Designing a minibinder against an ArnR1-like winged helix-turn-helix protein

A phenylalanine just past the end of the target's last helix is the landmark of this site, with side chains from the binder's first two helices gathered around it. The target is an ArnR1-like winged helix-turn-helix domain-containing protein from a Dehalococcoidia bacterium, and the binder is an 85-residue minibinder. All complexes here are models, and all outcomes are predictions drawn from them rather than measurements.

Target sequence: MEMTLIGSRRASIDILFDVLTACRGRSLNESAIMAHYSLSNQQLNRDLNFMSACNLVQSDEDGRFGLTSKGELAFDQVSSAYTMLQNFQATSVG

Starting binder sequence: SMSFFEFIFDVLENKDLTKDQLEEILAAQIRNFGDPGNGILTMFGSEEDVEKVRKEVENMSTDELREFAKKEAQKYYDIWDKYFN

This is the structural model for those sequences.
């Protein structure tokens, strides 16, 4: 079952991965990030602060967020985990 | 798409998973979330933490390891529920 509802019990990695994906190869202001994923403003602020403190994202002078080198590595690591889980699913056709 | 934890729980229902595959799921959780015993989520768990868990489970049967992996996934989910809801 796909969990896409606002306020659903999505893991923090899903939310962080959505931000990493949105900022990959581009720079977005906070409003653009929020509009993209239906995140609550409080939740997005908390995640951006966490990601900045972990040096995963950085803002430019225009208030746009992009990935740091560490952020790019985090994207690769999470992507690898999703790929692994897809490969480990039962063989039923999806 | 399915949330990460829903995905993990769904995958762990696959009875054909080997012990090596179950260990890879545990390692991926640690690499992405850190050690859940810290009571917080981090992004980069160390390879030392991965090796610690591999040693912890090395003598488990596949059935025991599957149940351990479910309990570990639940710990990450519970931390999420506490901090983000």
């Amino acid at each position: 079952m796909e969990m896409t509802l606002i306020g659903s019990r999505r893991a923090s990695i899903d939310i962080l991965f959505d931000v990493l994906t949105a900022c990959r190869g581009r720079s977005l202001n906070e409003s653009a990030i929020m509009a993209h994923y239906s995140l609550s403003n409080q939740q997005l602020n908390r995640d951006l602060n966490f990601m900045s403190a972990c040096n995963l994202v950085q803002s430019d002078e225009d208030g746009r967020f992009g990935l740091t080198s560490k952020g790019e590595l985090a994207f690769d690591q999470v992507s690898s985990a999703y790929t692994m889980l897809q490969n480990f699913q039962a063989t039923s056709v999806g | 798409s399915m949330s990460f934890f829903e995905f993990i729980f769904d995958v762990l229902e696959n009875k054909d998973l080997t012990k090596d595959q179950l260990e890879e799921i545990l390692a991926a959780q640690i690499r992405n979330f850190g050690d859940p015993g810290n009571g917080i989520l981090t992004m980069f768990g160390s390879e030392e933490d991965v090796e610690k868990v591999r040693k912890e489970v090395e003598n488990m049967s596949t059935d025991e390891l599957r149940e351990f992996a479910k309990k570990e996934a639940q710990k990450y989910y519970d931390i999420w529920d506490k901090y983000f809801n």

That landmark is target Phe88. Elsewhere, binder helix 1 lies along target Tyr82 and Leu85, a binder loop reaches target Phe50 and Leu73, and binder helix 4 meets target Ser12. Each design is made from, and compared with, the baseline: the best design so far, initially the starting sequence.

1. Glutamine in place of binder Arg31, with tyrosine in place of Phe44, is predicted to diminish binding. In the baseline, Arg31 in helix 2 makes a backbone hydrogen bond to target Gln77, while loop residue Phe44 rests against target Lys70, Leu73, Ala74 and Gln77. The variant cannot be placed reliably on the target, and neither substitution can be blamed alone. Both are dropped.

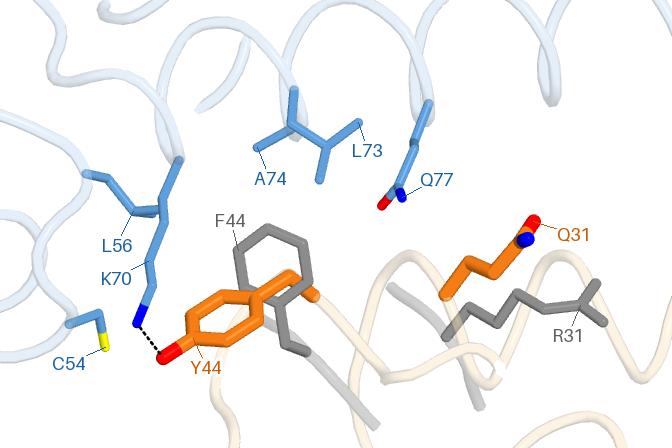
Tyrosine in place of binder Phe44 and glutamine in place of Arg31, with old side chains gray, new ones orange, and target residues including Lys70, Leu73 and Gln77 blue. The close-ups each come from a single predicted structure, whose polar contacts are dashed; a bond that most other predictions lack is treated as absent in the text.

2. Leucine in place of binder Phe44 scores far above the baseline. Leucine touches the same target residues, Lys70, Leu73, Ala74 and Gln77, but the binder shifts. Binder Ile25 gains target Met84, and binder Trp80 and Tyr83 gain target Phe50, while the hydrogen bond from binder Arg31 is lost. A smaller hydrophobic side chain plausibly lets the whole binder settle more snugly. Leu44 is carried forward.

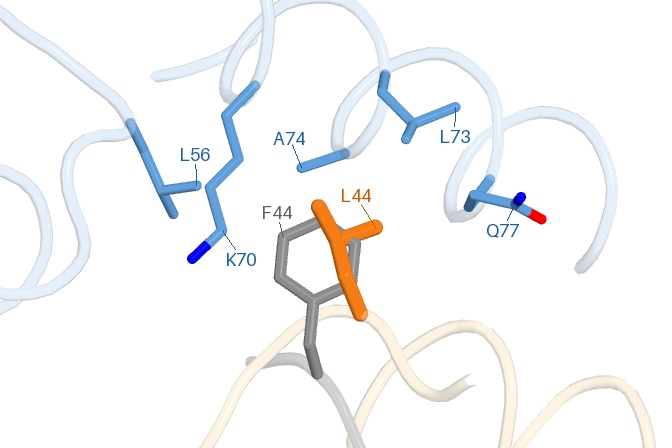
Leucine in place of binder Phe44, beside target Lys70, Leu73, Ala74 and Gln77.

3. Leucine in place of binder Phe7 scores about level with the baseline. This helix 1 position keeps target Leu85 and Gln89 but no longer reaches target Tyr82 or Gln86, and some contacts rearrange elsewhere. The ring's extra reach apparently adds little. Phe7 stays.

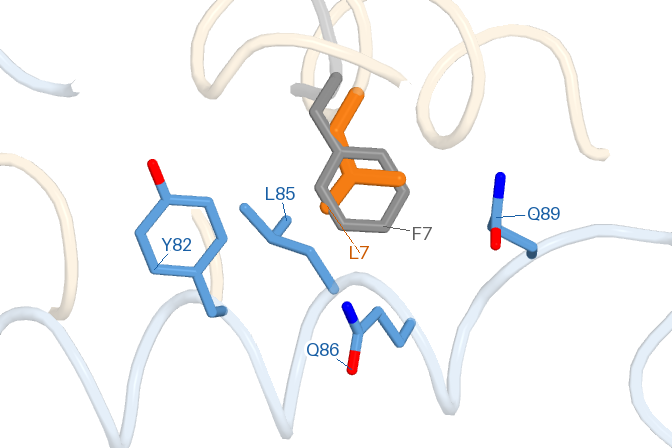
Leucine in place of binder Phe7, with target Tyr82, Leu85, Gln86 and Gln89.

4. Asparagine in place of binder Asp81, with phenylalanine in place of Tyr83, is computed to be neutral. Both sit in helix 4. Asp81 has no lasting partner on the target, and asparagine only grazes target Ala11; position 83 gives up its contact with target Phe50. Neither the charge nor the hydroxyl seems essential at this margin of the interface, and the baseline stands.

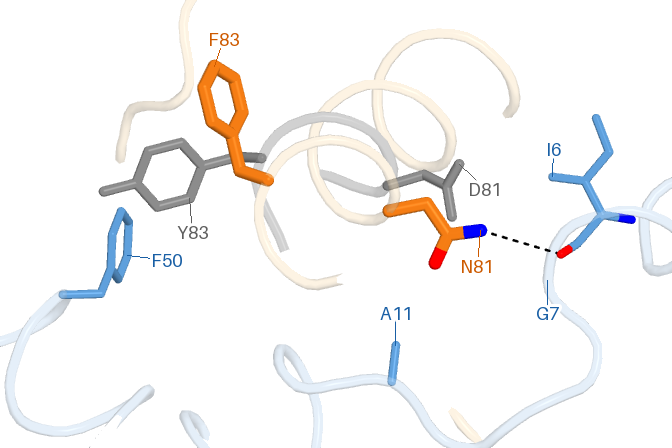
Phenylalanine in place of binder Tyr83 and asparagine in place of Asp81, with target Ala11 and Phe50.

5. Glutamine in place of binder Glu24 leaves predicted binding about the same. Either side chain lies against target Phe88 from helix 2. The two are nearly the same shape, which suggests that this contact has little use for the negative charge. The baseline is unchanged.

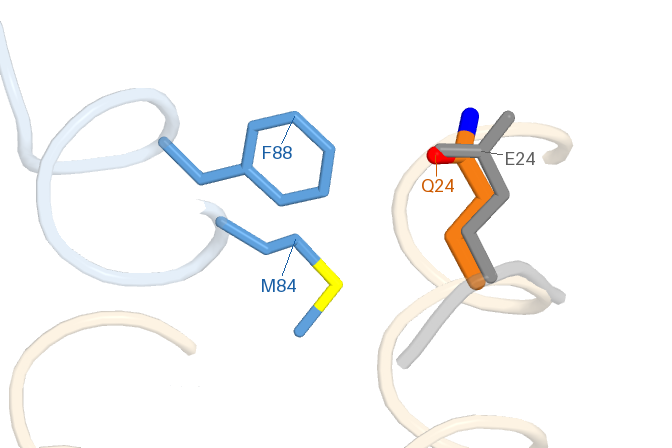
Glutamine in place of binder Glu24, near target Met84 and Phe88.

6. Histidine in place of binder Leu44 is computed to be strongly unfavorable. The model gives no trustworthy arrangement of the complex, so only the old contacts can guide us. Leucine sits against target Leu73 and Ala74, flanked by target Lys70 and Gln77, and a polar ring would probably pay a price for shedding water there. Leu44 is retained.

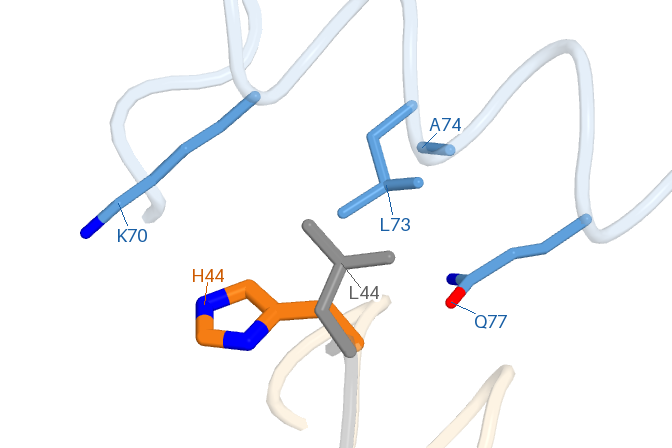
Histidine in place of binder Leu44, with target Lys70, Leu73, Ala74 and Gln77.

7. Tyrosine in place of binder Leu41, with leucine in place of Trp80, scores on a par with the baseline. Loop residue Leu41 leans on target Phe50, whereas tyrosine merely brushes target Phe50 and Cys54. In helix 4, Trp80 spans target Ile13, Leu16 and Phe50, of which leucine keeps only Ile13. New contacts may compensate: binder Thr42 makes a backbone hydrogen bond to target Lys70, and binder Phe84 meets target Leu16. Neither substitution is kept.

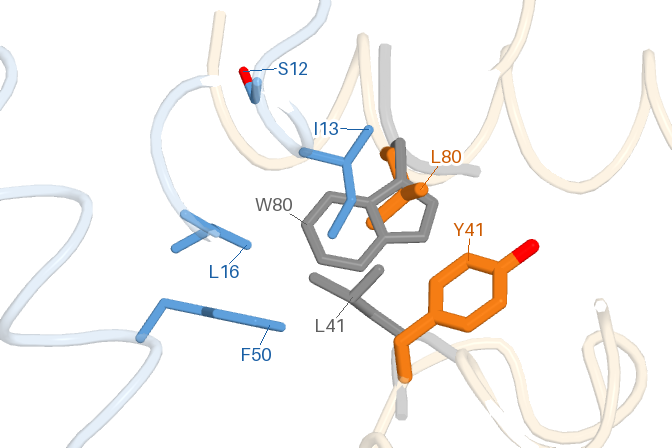
Leucine in place of binder Trp80 and tyrosine in place of Leu41, with target Ile13, Leu16 and Phe50.

8. Alanine in place of binder Phe7 is computed to make little difference. Where the ring covers target Tyr82, Leu85, Gln86 and Gln89, the methyl group touches only Leu85. Together with design 3, this suggests that a residue can cover a broad surface and still contribute little. The baseline keeps Phe7.

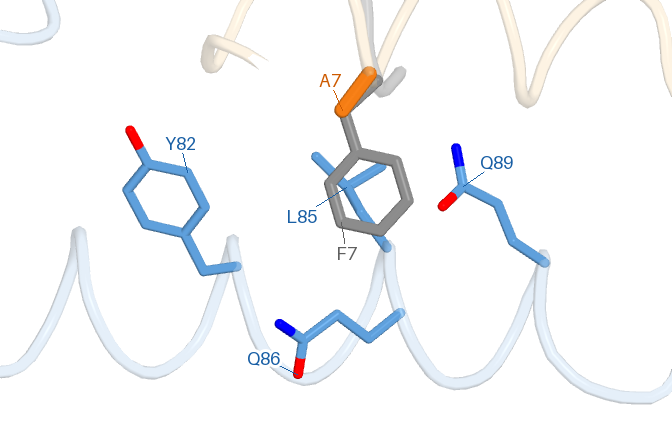
Alanine in place of binder Phe7, beside target Tyr82, Leu85, Gln86 and Gln89.

9. Methionine in place of binder Val11, with glutamate in place of Phe84, scores below the baseline. Methionine preserves the helix 1 contacts with target Leu85, Phe88 and Gln89. In helix 4, glutamate touches target Ser12 and hydrogen-bonds to its backbone, but loses the ring's other partners, target Arg46, Asp47 and Phe50. Binder Asn14 also trades its hydrogen bond to the backbone of target Phe88 for one to target Ser92. A carboxylate may be unwelcome near target Asp47, although the methionine could share the blame. Both are discarded.

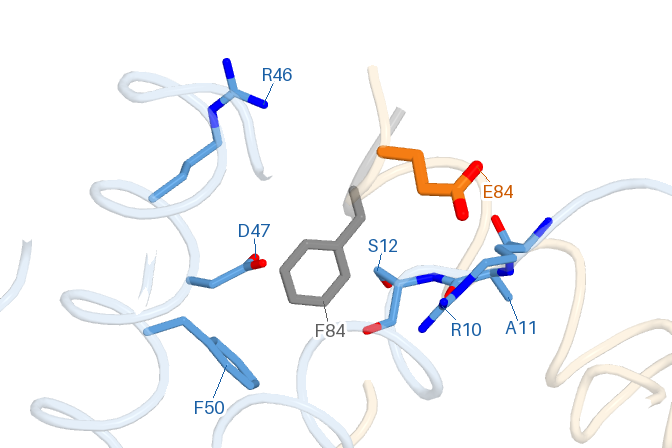
Glutamate in place of binder Phe84, with target Ser12, Arg46, Asp47 and Phe50.

10. With leucine in place of binder Phe84, predicted binding is essentially unchanged. Leucine keeps the contact with target Ser12 and the backbone hydrogen bond to target Arg46, while letting go of target Asp47 and Phe50. Losing those last contacts is therefore unlikely to explain design 9 by itself. Phe84 remains.

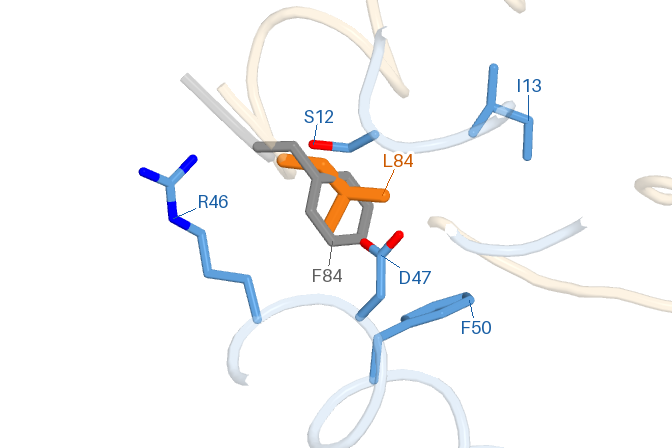
Leucine in place of binder Phe84, near target Ser12, Arg46, Asp47 and Phe50.

11. Leucine in place of binder Phe4, with valine in place of Asn32, is predicted to boost binding. In helix 1, position 4 exchanges target Ala81 and Leu85 for Ile13, stays against target Tyr82, and adds a backbone hydrogen bond to it alongside the one to target Asp14. In helix 2, valine gives up asparagine's hydrogen bonds to the backbone of target Gln77 and Val78 but still nestles against both. A better nonpolar fit may outweigh the lost bonds, though the credit cannot be divided. Both substitutions enter the baseline.

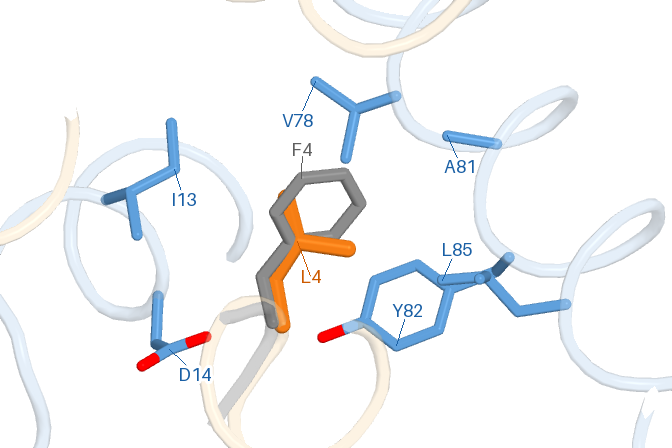
Leucine in place of binder Phe4, with target Ile13, Asp14, Ala81, Tyr82 and Leu85.

12. Glutamine in place of binder Glu24, with proline in place of Leu41, is computed to be favorable. Position 24 still meets target Phe88 and position 41 still meets target Phe50, while binder Met43 newly reaches target Ile13. The glutamine alone is neutral in design 5, which points toward the proline, perhaps because its ring restrains the loop in a useful shape. That comparison involves an earlier baseline, so the inference is tentative. Both are carried forward.

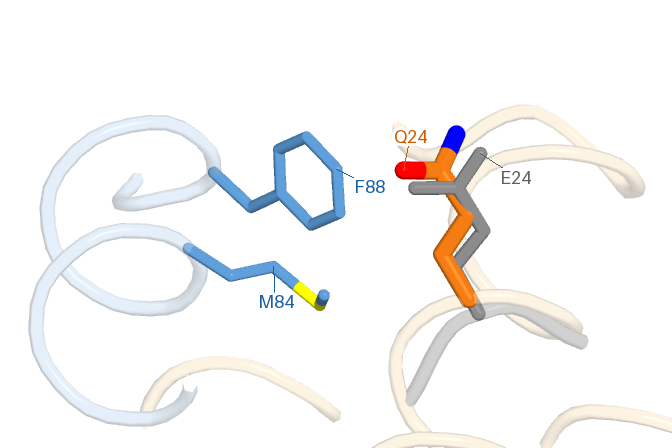
Glutamine in place of binder Glu24, beside target Met84 and Phe88.

13. Phenylalanine in place of binder Leu17, with leucine in place of Trp80, scores far below the baseline. Loop position 17 still touches target Phe88, but binder Val11 and Asn14 lose their hold on that residue, and binder Ile8 leaves target Leu85. Position 80 loses target Ser12, Ile13 and Leu16, keeping only Phe50. Since Leu80 is tolerated in design 7, crowding by the new ring is a reasonable suspect; however, the tryptophan may matter more in this baseline. Neither substitution is adopted.

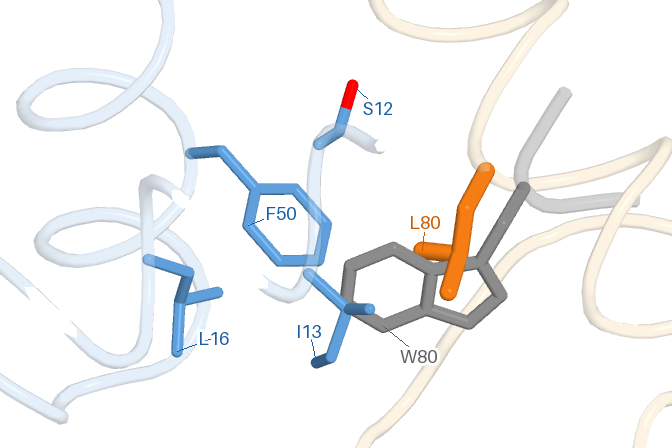
Leucine in place of binder Trp80, with target Ser12, Ile13, Leu16 and Phe50.

14. Isoleucine in place of binder Phe5, with tryptophan in place of Ile8, is predicted to diminish binding. Both lie in helix 1. Position 5 nearly loses touch with target Ile13, while position 8 extends from target Leu85 onto Ala81 and Met84. Binder Leu4 also loses its backbone hydrogen bond to target Tyr82. The bulky indole may nudge the helix out of position, or the missing phenyl ring may be the cost. The baseline holds.

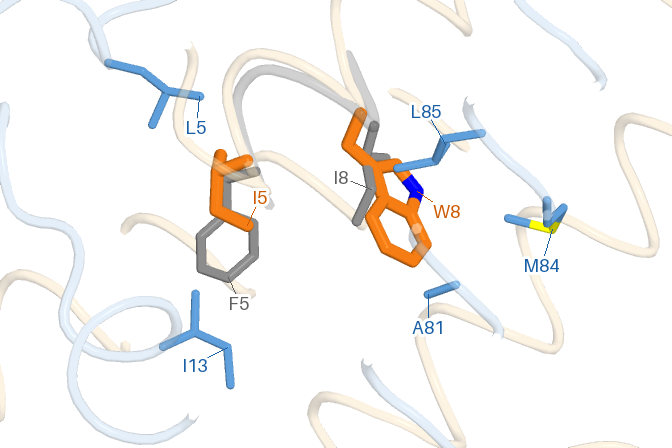
Tryptophan in place of binder Ile8 and isoleucine in place of Phe5, with target Ile13, Ala81, Met84 and Leu85.

15. Tyrosine in place of binder Met43 is predicted to diminish binding sharply. From the loop, methionine fits among target Ile13, Leu16 and Phe50. Tyrosine keeps Ile13 and Leu16 but trades Phe50 for target Leu56 and Ala74, and binder Phe84 no longer rests against target Arg46. This hydrophobic patch seems to suit a flexible chain much better than a rigid ring tipped with a hydroxyl. Met43 stays.

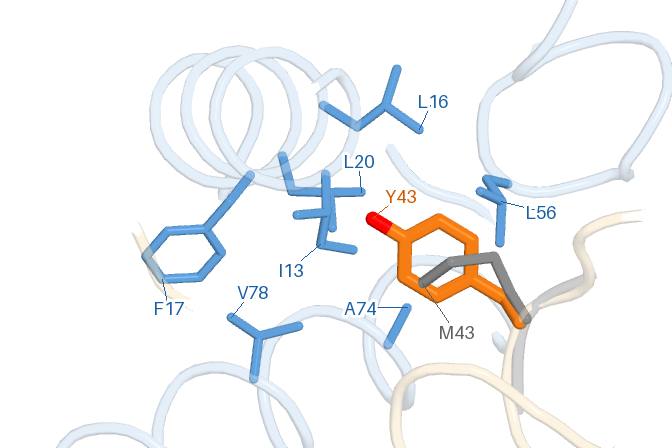
Tyrosine in place of binder Met43, among target Ile13, Leu16, Leu56 and Ala74.

16. Threonine in place of binder Ile25, with lysine in place of Leu44, is computed to be unfavorable. Ile25 in helix 2 presses against target Met84 and Phe88, which the smaller, more polar threonine only skims. Lysine abandons the patch around target Leu73 and Ala74 for target Cys54, and binder Met43 loses target Phe50. Each substitution brings polarity to a hydrophobic contact, so either could be responsible. Both are set aside.

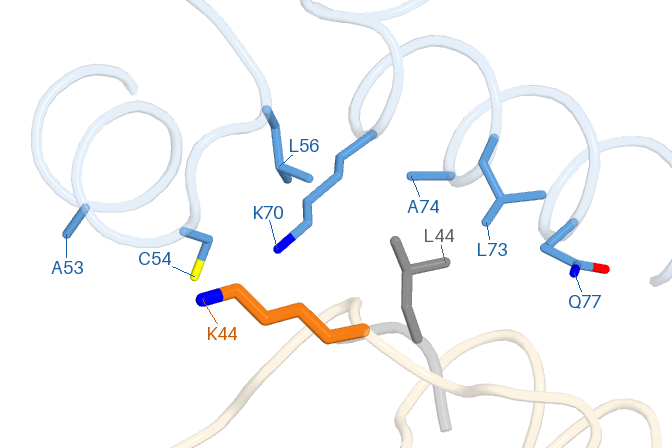
Lysine in place of binder Leu44, with target Cys54, Lys70, Leu73, Ala74 and Gln77.

17. Arginine in place of binder Glu6 scores about even with the baseline. On helix 1, glutamate has only a glancing contact with target Ile6, and arginine lies against target Gly7. Tolerance of a charge reversal suggests a position largely exposed to solvent. Glu6 is retained.

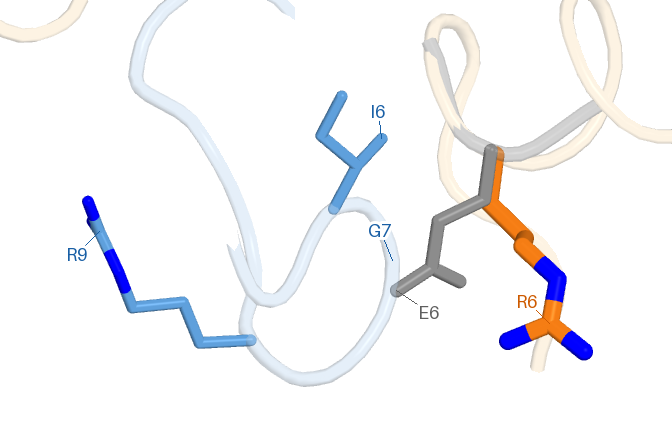
Arginine in place of binder Glu6, near target Ile6, Gly7 and Arg9.

18. Glycine in place of binder Leu4 is computed to be roughly neutral. Leucine's packing against target Ile13 and Tyr82 and its backbone hydrogen bonds give way to faint contacts, and the binder shifts. Binder Phe5 takes over the backbone hydrogen bond to target Asp14 and meets target Ala81, binder Met2 bonds through its backbone to target Gln89, and binder Phe7 loses much of its contact. This end of the binder apparently has an alternative way to sit. Leu4 stays.

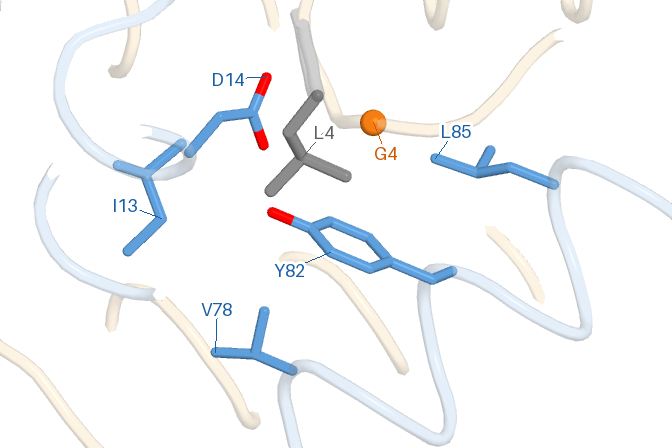
Glycine in place of binder Leu4, with target Ile13, Asp14, Tyr82 and Leu85.

The best of the series is design 12, which scores far above the starting binder. It carries leucine in place of Phe4, glutamine in place of Glu24, valine in place of Asn32, proline in place of Leu41 and leucine in place of Phe44, and its interface is modeled with confidence.

Final binder sequence: SMSLFEFIFDVLENKDLTKDQLEQILAAQIRVFGDPGNGIPTMLGSEEDVEKVRKEVENMSTDELREFAKKEAQKYYDIWDKYFN

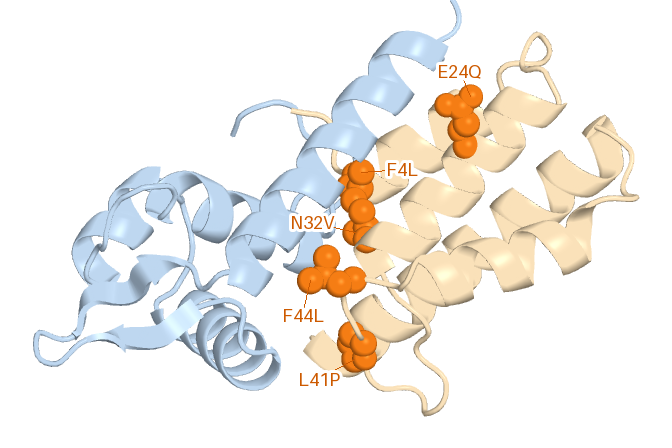
The final complex, with the target pale blue, the binder pale orange and the side chains that differ from the start as orange spheres.

The predictions favor a hydrophobic binder surface with carefully sized side chains, and the clearest evidence lies in the loop. Binder position 44 does best with leucine against target Leu73 and Ala74, and position 43 with methionine among target Ile13, Leu16 and Phe50. Phenylalanine or histidine at 44 and tyrosine at 43 score far lower, and designs containing tyrosine or lysine at 44 also fall behind.

Around target Met84, Leu85 and Phe88, the favored binder presents aliphatic Ile8, Val11, Leu17 and Ile25. Designs that enlarge these or add polarity score lower, though always alongside another substitution. Binder Leu4 with Val32, and Gln24 with Pro41, are favored as pairs. Binder Trp80 and Phe84 cover the surface around target Ser12 and Phe50, with leucine tolerated at 84 but uncertain at 80. Binder positions 6 and 7 are permissive, and even position 4 accepts glycine. Above all, the predictions favor keeping positions 43 and 44 nonpolar and free of rings, and avoiding extra bulk or polarity among the aliphatic residues that surround target Leu85 and Phe88.